Biochemist: The target is the Ig-like V-type domain of human Nectin-4: GELETSDVVTVVLGQDAKLPCFYRGDSGEQVGQVAWARVDAGEGAQELALLHSKYGLHVSPAYEGRVEQPPPPRNPLDGSVLLRNAVQADEGEYECRVSTFPAGSFQARLRLR

The starting minibinder is: GKLPPSEREKREVREILEWMADIYAQEKESGITPISPKFFASAVSKVTNYTLRELLPILDELIEEAKRRRAQ

Predicted complex (target, then binder):
Amino acid sequence: GELETSDVVTVVLGQDAKLPCFYRGDSGEQVGQVAWARVDAGEGAQELALLHSKYGLHVSPAYEGRVEQPPPPRNPLDGSVLLRNAVQADEGEYECRVSTFPAGSFQARLRLR
Amino acid sequence: GKLPPSEREKREVREILEWMADIYAQEKESGITPISPKFFASAVSKVTNYTLRELLPILDELIEEAKRRRAQ
């Protein structure tokens, strides 16, 4: 499998940014979870959100109210999220990490500017 | 309030934690920075009858077991 994303996402300050992450894999593979993290914050990533296939979206306290899934209908292979009301401090590198069944781990990075 | 977990919920949560522990150990071995166990456990606690305080020690133990299996 592989992840489809954009290398760069450009957003106007105060508008919502779509952070794309779409899993492409073989028949029989299922996305178990998608994690989004900001990776340019020094050592250790700052988690934004976790999309679990069974338990839904969990947003870290630092981003509460600012991270959403795209509106329904939702594709289980689509790990994209919306980062609402972008501010200058949001500029940086983000990573989506997809964990699948049977066990697999995939990651892709994008830059938000 | 949380209620005591049902037997079905206990089984389902154990399976999810075991799966995450395997992924965590695999990613650490491969040089990938995994999702923190606390963040994952927090997500599970919000939608189950388990607390973070209950989940985190279980997940930490499962991670260490997964690491041992991969290190042999």
């Amino acid at each position: 499998g592989e992840l489809e994303t954009s290398d760069v996402v450009t957003v106007v300050l105060g508008q919502d940014a779509k952070l794309p992450c779409f899993y492409r894999g073989d028949s029989g593979e299922q996305v178990g979870q998608v994690a989004w993290a900001r990776v340019d914050a020094g050592e250790g990533a700052q988690e934004l959100a976790l999309l679990h296939s069974k338990y839904g979206l969990h947003v870290s306290p630092a981003y509460e109210g600012r991270v959403e899934q795209p509106p329904p209908p939702r594709n289980p292979l689509d790990g994209s999220v919306l980062l609402r009301n972008a501010v200058q401090a949001d500029e940086g590198e983000y990573e989506c990490r997809v964990s699948t069944f049977p066990a697999g781990s995939f990651q892709a990075r994008l830059r938000l500017r | 309030g949380k209620l005591p977990p049902s037997e079905r919920e206990k089984r389902e949560v154990r399976e999810i934690l075991e799966w995450m522990a395997d992924i965590y150990a695999q990613e650490k071995e491969s040089g990938i920075t995994p999702i923190s166990p606390k963040f994952f456990a927090s997500a599970v606690s919000k939608v189950t009858n388990y607390t973070l305080r209950e989940l985190l020690p279980i997940l930490d133990e499962l991670i260490e077991e997964a690491k041992r299996r991969r290190a042999q």

Where does it sit?

Structural biologist: Its first two helices and their connecting loop lie across the target's strands, reaching the target loops around Tyr55 and Phe101. All structures and outcomes here are computed, not measured.

Biochemist: The first step puts serine in place of Ile16, which touches target Tyr55, and isoleucine in place of Phe39, which covers target Glu47, Ala49, Leu50, His58 and Ser60. Does that hurt binding?

Structural biologist: No, the prediction is essentially neutral, so the start remains the working design. Ser16 hydrogen-bonds to target Tyr55, and Ile39 keeps that patch except His58, suggesting another hydrophobic residue can serve.

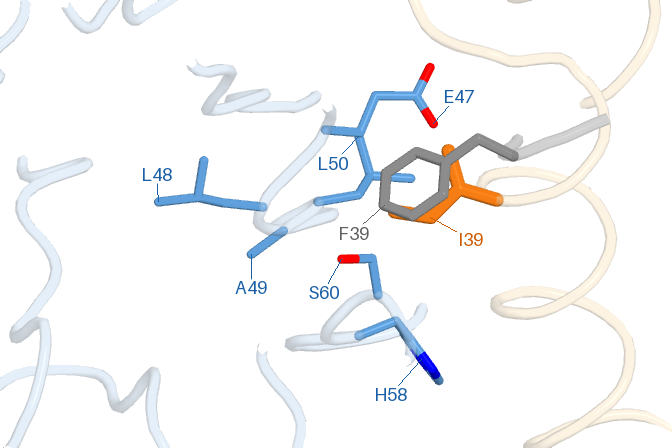
Isoleucine in place of Phe39 near target Leu50 and His58, with the old side chain gray, the new orange and target residues blue. Here and below, any dashes link polar atoms that lie close in one sampled model; the description keeps to bonds found in a majority of the models.

Biochemist: Next come arginine in place of Gln26, leucine in place of Ile32 and proline in place of Thr33. The originals respectively graze target Ser105, touch Gln107 and form a backbone hydrogen bond to Arg97. Weaker or stronger partner?

Structural biologist: Apparently neither, as modelled, so none is kept. Arg26 hydrogen-bonds to target Ala103's backbone and Pro33 adds target Gly44 and Ala45, but binder Glu27 loses packing against target Ser105, perhaps offsetting them.

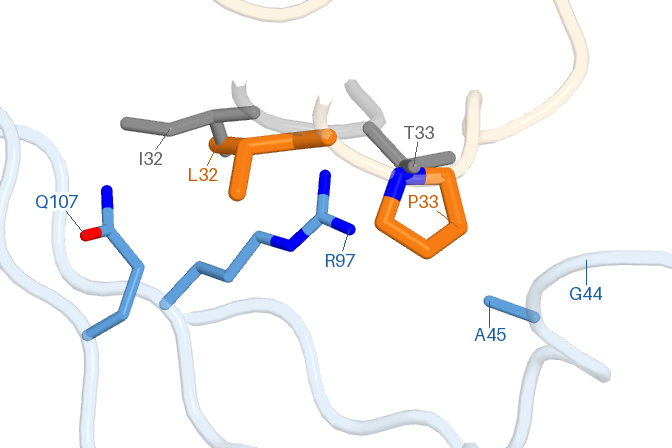
Proline in place of Thr33 and leucine in place of Ile32, near target Ala45, Arg97 and Gln107.

Biochemist: Take leucine in place of Ile32 alone, in the loop against target Gln107. Positive, negative or null for affinity?

Structural biologist: Positive, the prediction says, and it joins the working design. Leu32 still touches Gln107, while binder Trp19 gains target Thr100 and binder Ile23 gains target Gly104. The first helix may settle better.

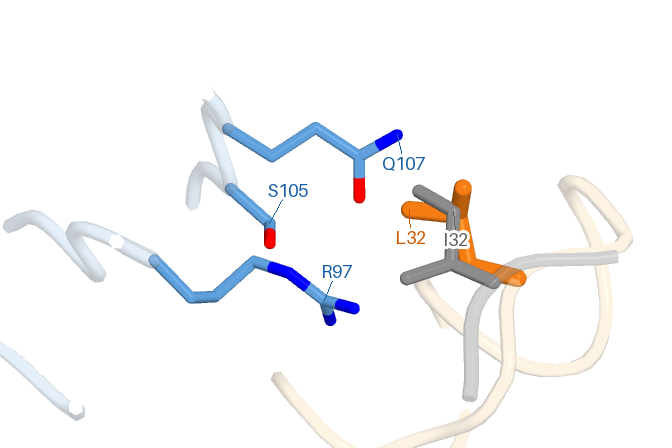
Leucine in place of Ile32, near target Arg97, Ser105 and Gln107.

Biochemist: Is binding worse or better with alanine in place of Ser30, valine in place of Ile35 and tyrosine in place of Leu56? Only Ile35 steadily contacts the target, at Ala35 and Arg97.

Structural biologist: Neither; predicted binding is unchanged, and so is the working design. Val35 only brushes the target and the others make no lasting contact, so these side chains probably contribute little.

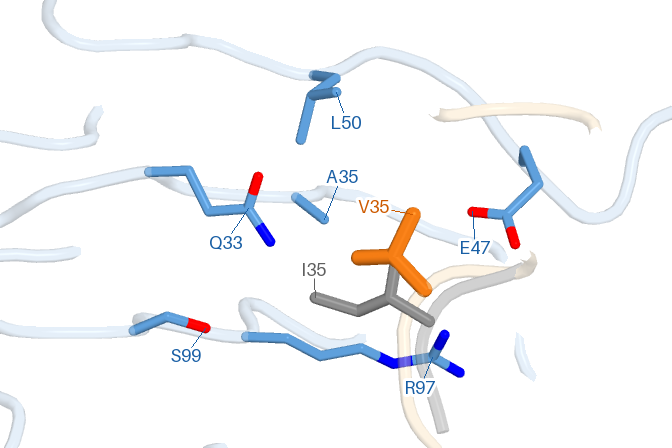
Valine in place of Ile35, near target Ala35, Leu50 and Arg97.

Biochemist: Binder Trp19 lies against target Gly32, Gln33, Ser99, Thr100 and Phe101, and binder Leu32 against target Gln107. Would asparagine in place of Trp19 and threonine in place of Leu32 destabilise the complex?

Structural biologist: Yes, that is the prediction, so both are dropped. The binder cannot be placed reliably. Losing the broad indole ring is a plausible cause, though neither mutation is isolated.

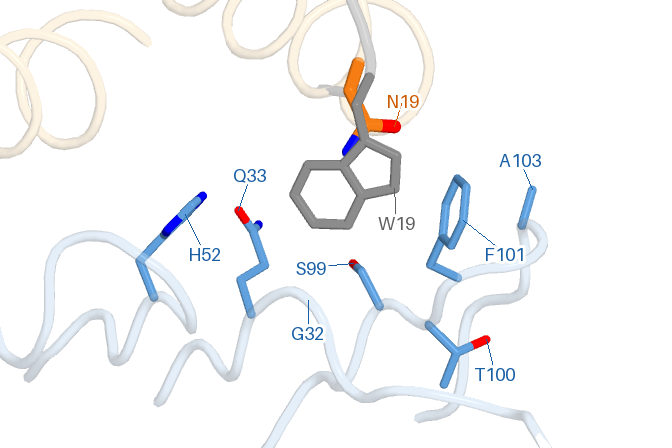
Asparagine in place of Trp19, near target Gln33, Ser99 and Phe101.

Biochemist: Now valine in place of Ile23, arginine in place of Gln26 and valine in place of Ile35. Ile23 touches target Ser99, Ala103 and Gly104; Gln26 skims target Ala103 through Ser105; Ile35 meets target Ala35 and Arg97. Stronger than the working design?

Structural biologist: Yes, predicted to be far stronger, and all three carry forward. Arg26 hydrogen-bonds to target Ser105 and the Gly104 backbone, and binder Glu27 to target Ser99. Both valines make little contact. Arg26 and Val35 each appear in earlier neutral steps, so the combination may matter, with smaller neighbours letting polar groups engage.

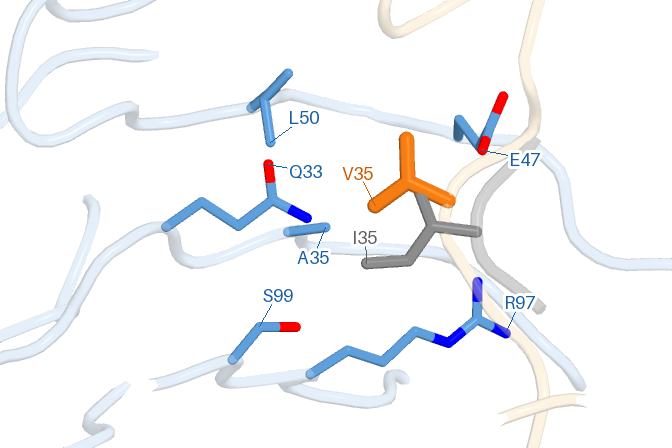
Valine in place of Ile35, near target Gln33, Ala35, Glu47 and Leu50.

Biochemist: Consider serine in place of Leu32, tryptophan in place of Pro34 and glutamine in place of Phe40. Leu32 touches target Gln107, Pro34 grazes target Arg97, and Phe40 covers target Gln33, Leu50 and His52. Does binding suffer?

Structural biologist: Yes, predicted binding suffers, and none stays. Trp34 spreads over the target around Ala35 and Glu95, and Ser32 hydrogen-bonds to target Arg97, but Gln40 hardly engages. Lost hydrophobic packing may outweigh the additions.

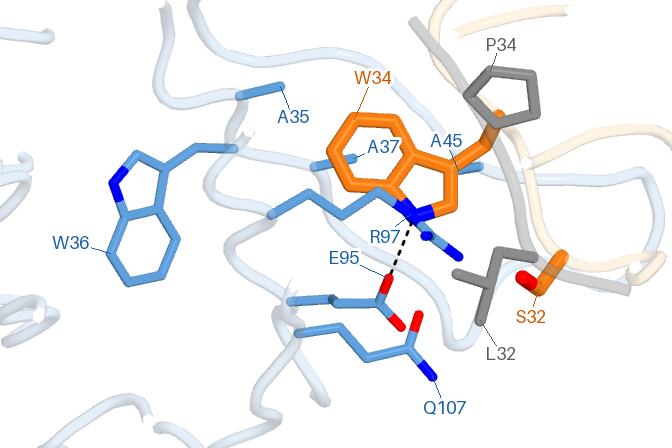
Tryptophan in place of Pro34 and serine in place of Leu32, near target Glu95 and Arg97, with the old binder overlaid on the new pose.

Biochemist: Binder Ala43, in the second helix, rests on target His58. Does threonine in place of Ala43 make a weaker or stronger partner?

Structural biologist: Apparently neither in the predictions, so alanine stays. Thr43 hydrogen-bonds to target His58 and reaches Leu50, but binder Glu12 loses its salt bridge, possibly cancelling the gain.

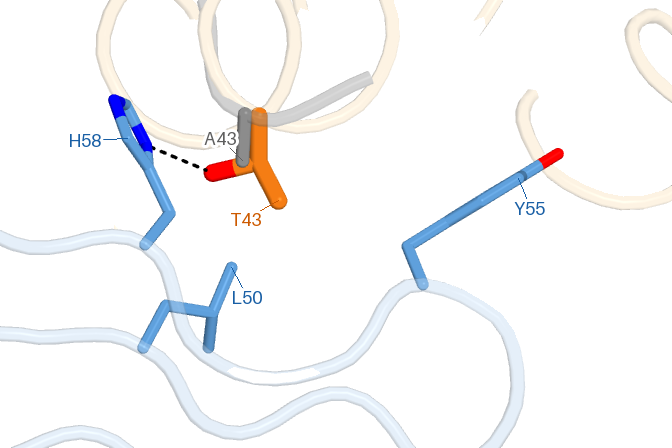
Threonine in place of Ala43, near target Leu50 and His58.

Biochemist: That bridge joins the first helix to target Lys54. How would you rate tyrosine in place of Glu12 for affinity?

Structural biologist: Negative, as computed, so glutamate stays. Tyr12 lies against Lys54 and hydrogen-bonds to its backbone, which probably cannot replace the charge pairing.

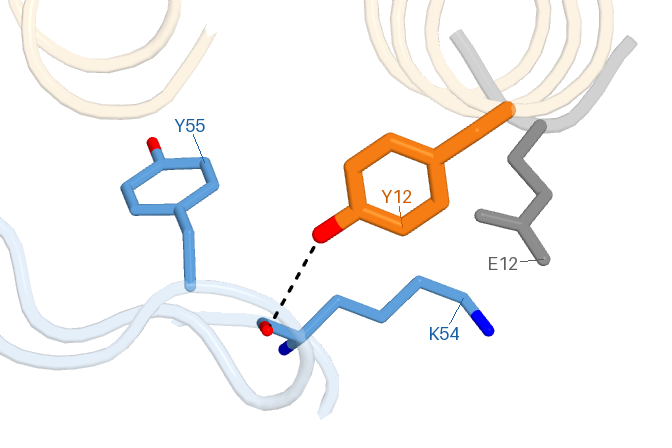
Tyrosine in place of Glu12, near target Lys54 and Tyr55.

Biochemist: Is binding worse or better with serine in place of Phe39, whose ring covers the target patch around Ala49, Leu50 and His58?

Structural biologist: Far worse, by prediction, so phenylalanine stays. No dependable bound arrangement emerges. Serine is probably too small and polar for a surface that isoleucine can still cover.

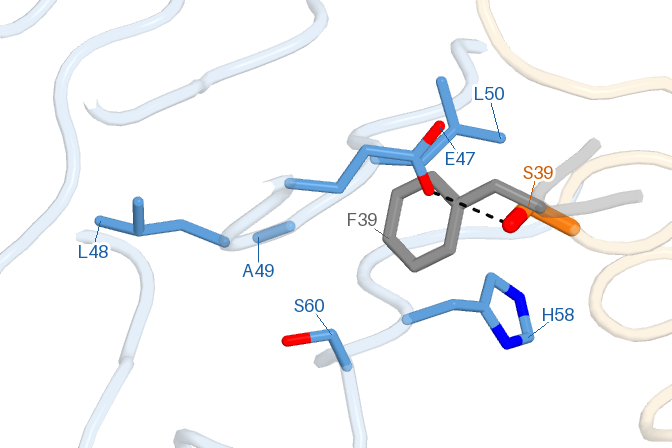
Serine in place of Phe39, near target Ala49, Leu50 and His58.

Biochemist: Next are valine in place of Ile16, phenylalanine in place of Trp19 and valine in place of Arg26. Ile16 touches target His52 and Tyr55, Trp19 the target's Phe101 patch, and Arg26 target Ala103 through Ser105. Would you expect destabilisation?

Structural biologist: Yes, the modelled complex is less stable, so the working design stands. Val16 and Phe19 keep their partners, but Val26 disengages and binder Glu27 loses its hydrogen bonds to target Ser99 and Ser105. That polar loss may be responsible, though the smaller ring could contribute.

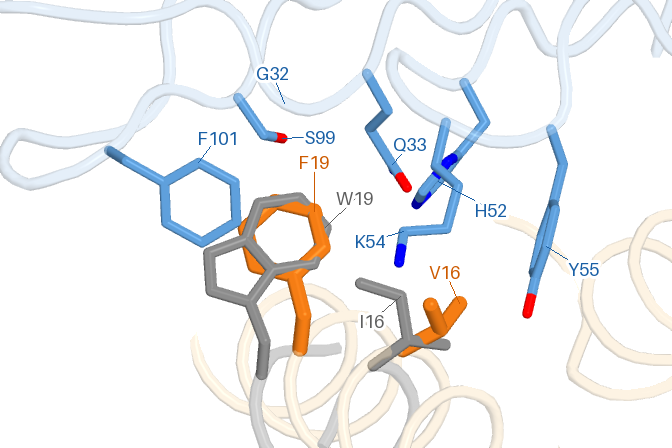
Phenylalanine in place of Trp19 and valine in place of Ile16, near target His52, Tyr55 and Phe101.

Biochemist: Take serine in place of Glu27, asparagine in place of Phe39 and histidine in place of Ala43. Glu27 bonds to those two target serines, while Phe39 and Ala43 share target His58. A stronger binder?

Structural biologist: No, predicted to be far weaker, and none is kept. The placement is too uncertain to assign contacts. Another polar residue at binder position 39 is a likely contributor.

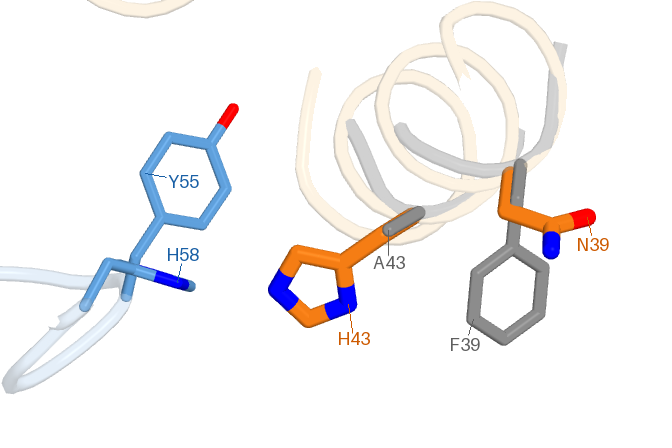
Asparagine in place of Phe39 and histidine in place of Ala43, near target Tyr55 and His58, with the old binder overlaid on the new pose.

Biochemist: What about alanine in place of Glu12, asparagine in place of Glu27 and leucine in place of Phe40? On the target, the originals respectively hold Lys54, the two serines, and Gln33, Leu50 and His52. Does that hurt?

Structural biologist: Yes, computed binding suffers, so all are dropped. Ala12 cannot form the salt bridge, Asn27 keeps only target Ser105, and Leu40 only target Leu50. Each loss may contribute.

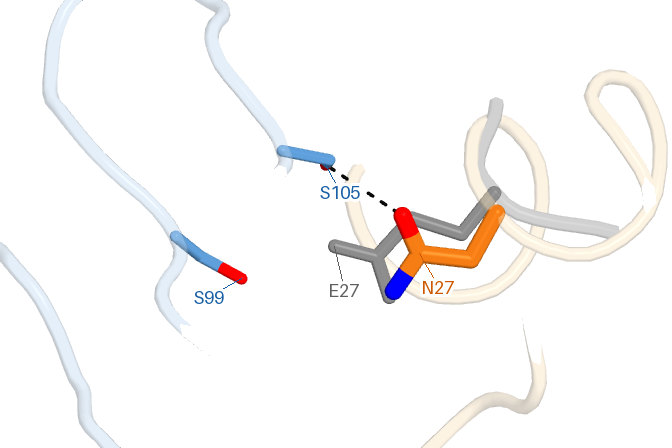
Asparagine in place of Glu27, near target Ser99 and Ser105.

Biochemist: Now alanine in place of Ile16, which touches target His52 and Tyr55, and proline in place of Thr33, which touches target Arg97 and has a backbone hydrogen bond to Gln107. Weaker or stronger?

Structural biologist: Stronger, it appears from the prediction, and both are kept. Ala16 retains target Tyr55, while Pro33 packs against target Arg97 with a backbone hydrogen bond. Proline may stiffen the loop, but neither mutation is isolated, and the contacts don't clearly explain the gain.

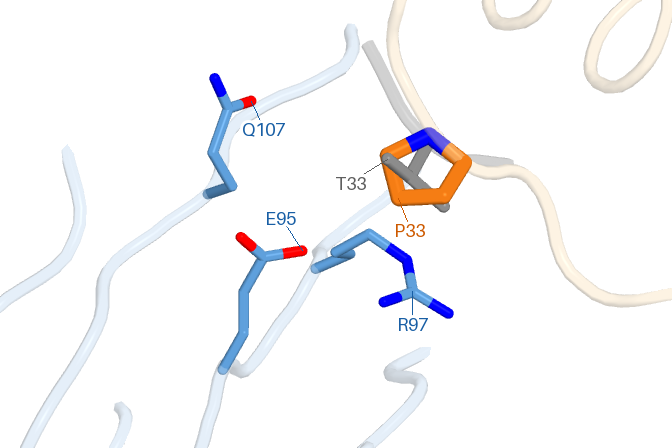
Proline in place of Thr33, near target Glu95, Arg97 and Gln107.

Biochemist: Which design is best overall?

Structural biologist: This one, predicted to bind far better than the start: GKLPPSEREKREVREALEWMADVYAREKESGLPPVSPKFFASAVSKVTNYTLRELLPILDELIEEAKRRRAQ

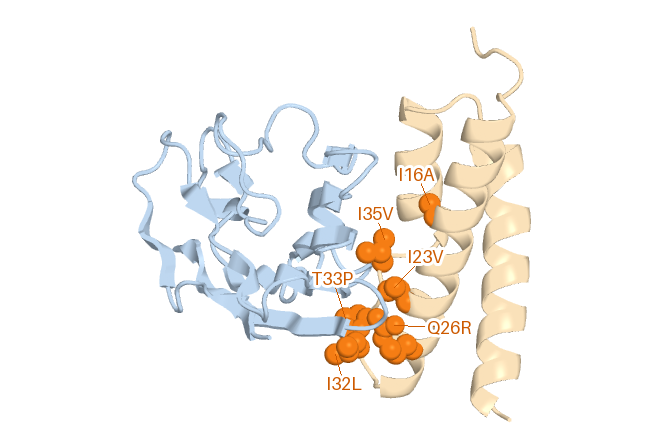
The final complex, with the target pale blue, the binder pale orange and side chains differing from the start as orange spheres.

Biochemist: What does this target want from a binder?

Structural biologist: The predictions favor a sizeable hydrophobic side chain at binder position 39, over target Leu50, and glutamate at 12, opposite target Lys54. Combined mutations also suggest keeping the binder's aromatic Trp19 and Phe40, with Arg26 and Glu27 hydrogen-bonding around target Ser105. Leucine suits binder position 32, while compact Ala16, Val23, Pro33 and Val35 are favored only as parts of combinations. Avoid small polar residues at the aromatic positions, especially 39, and avoid trading the salt bridge or established hydrogen bonds for extra contacts elsewhere.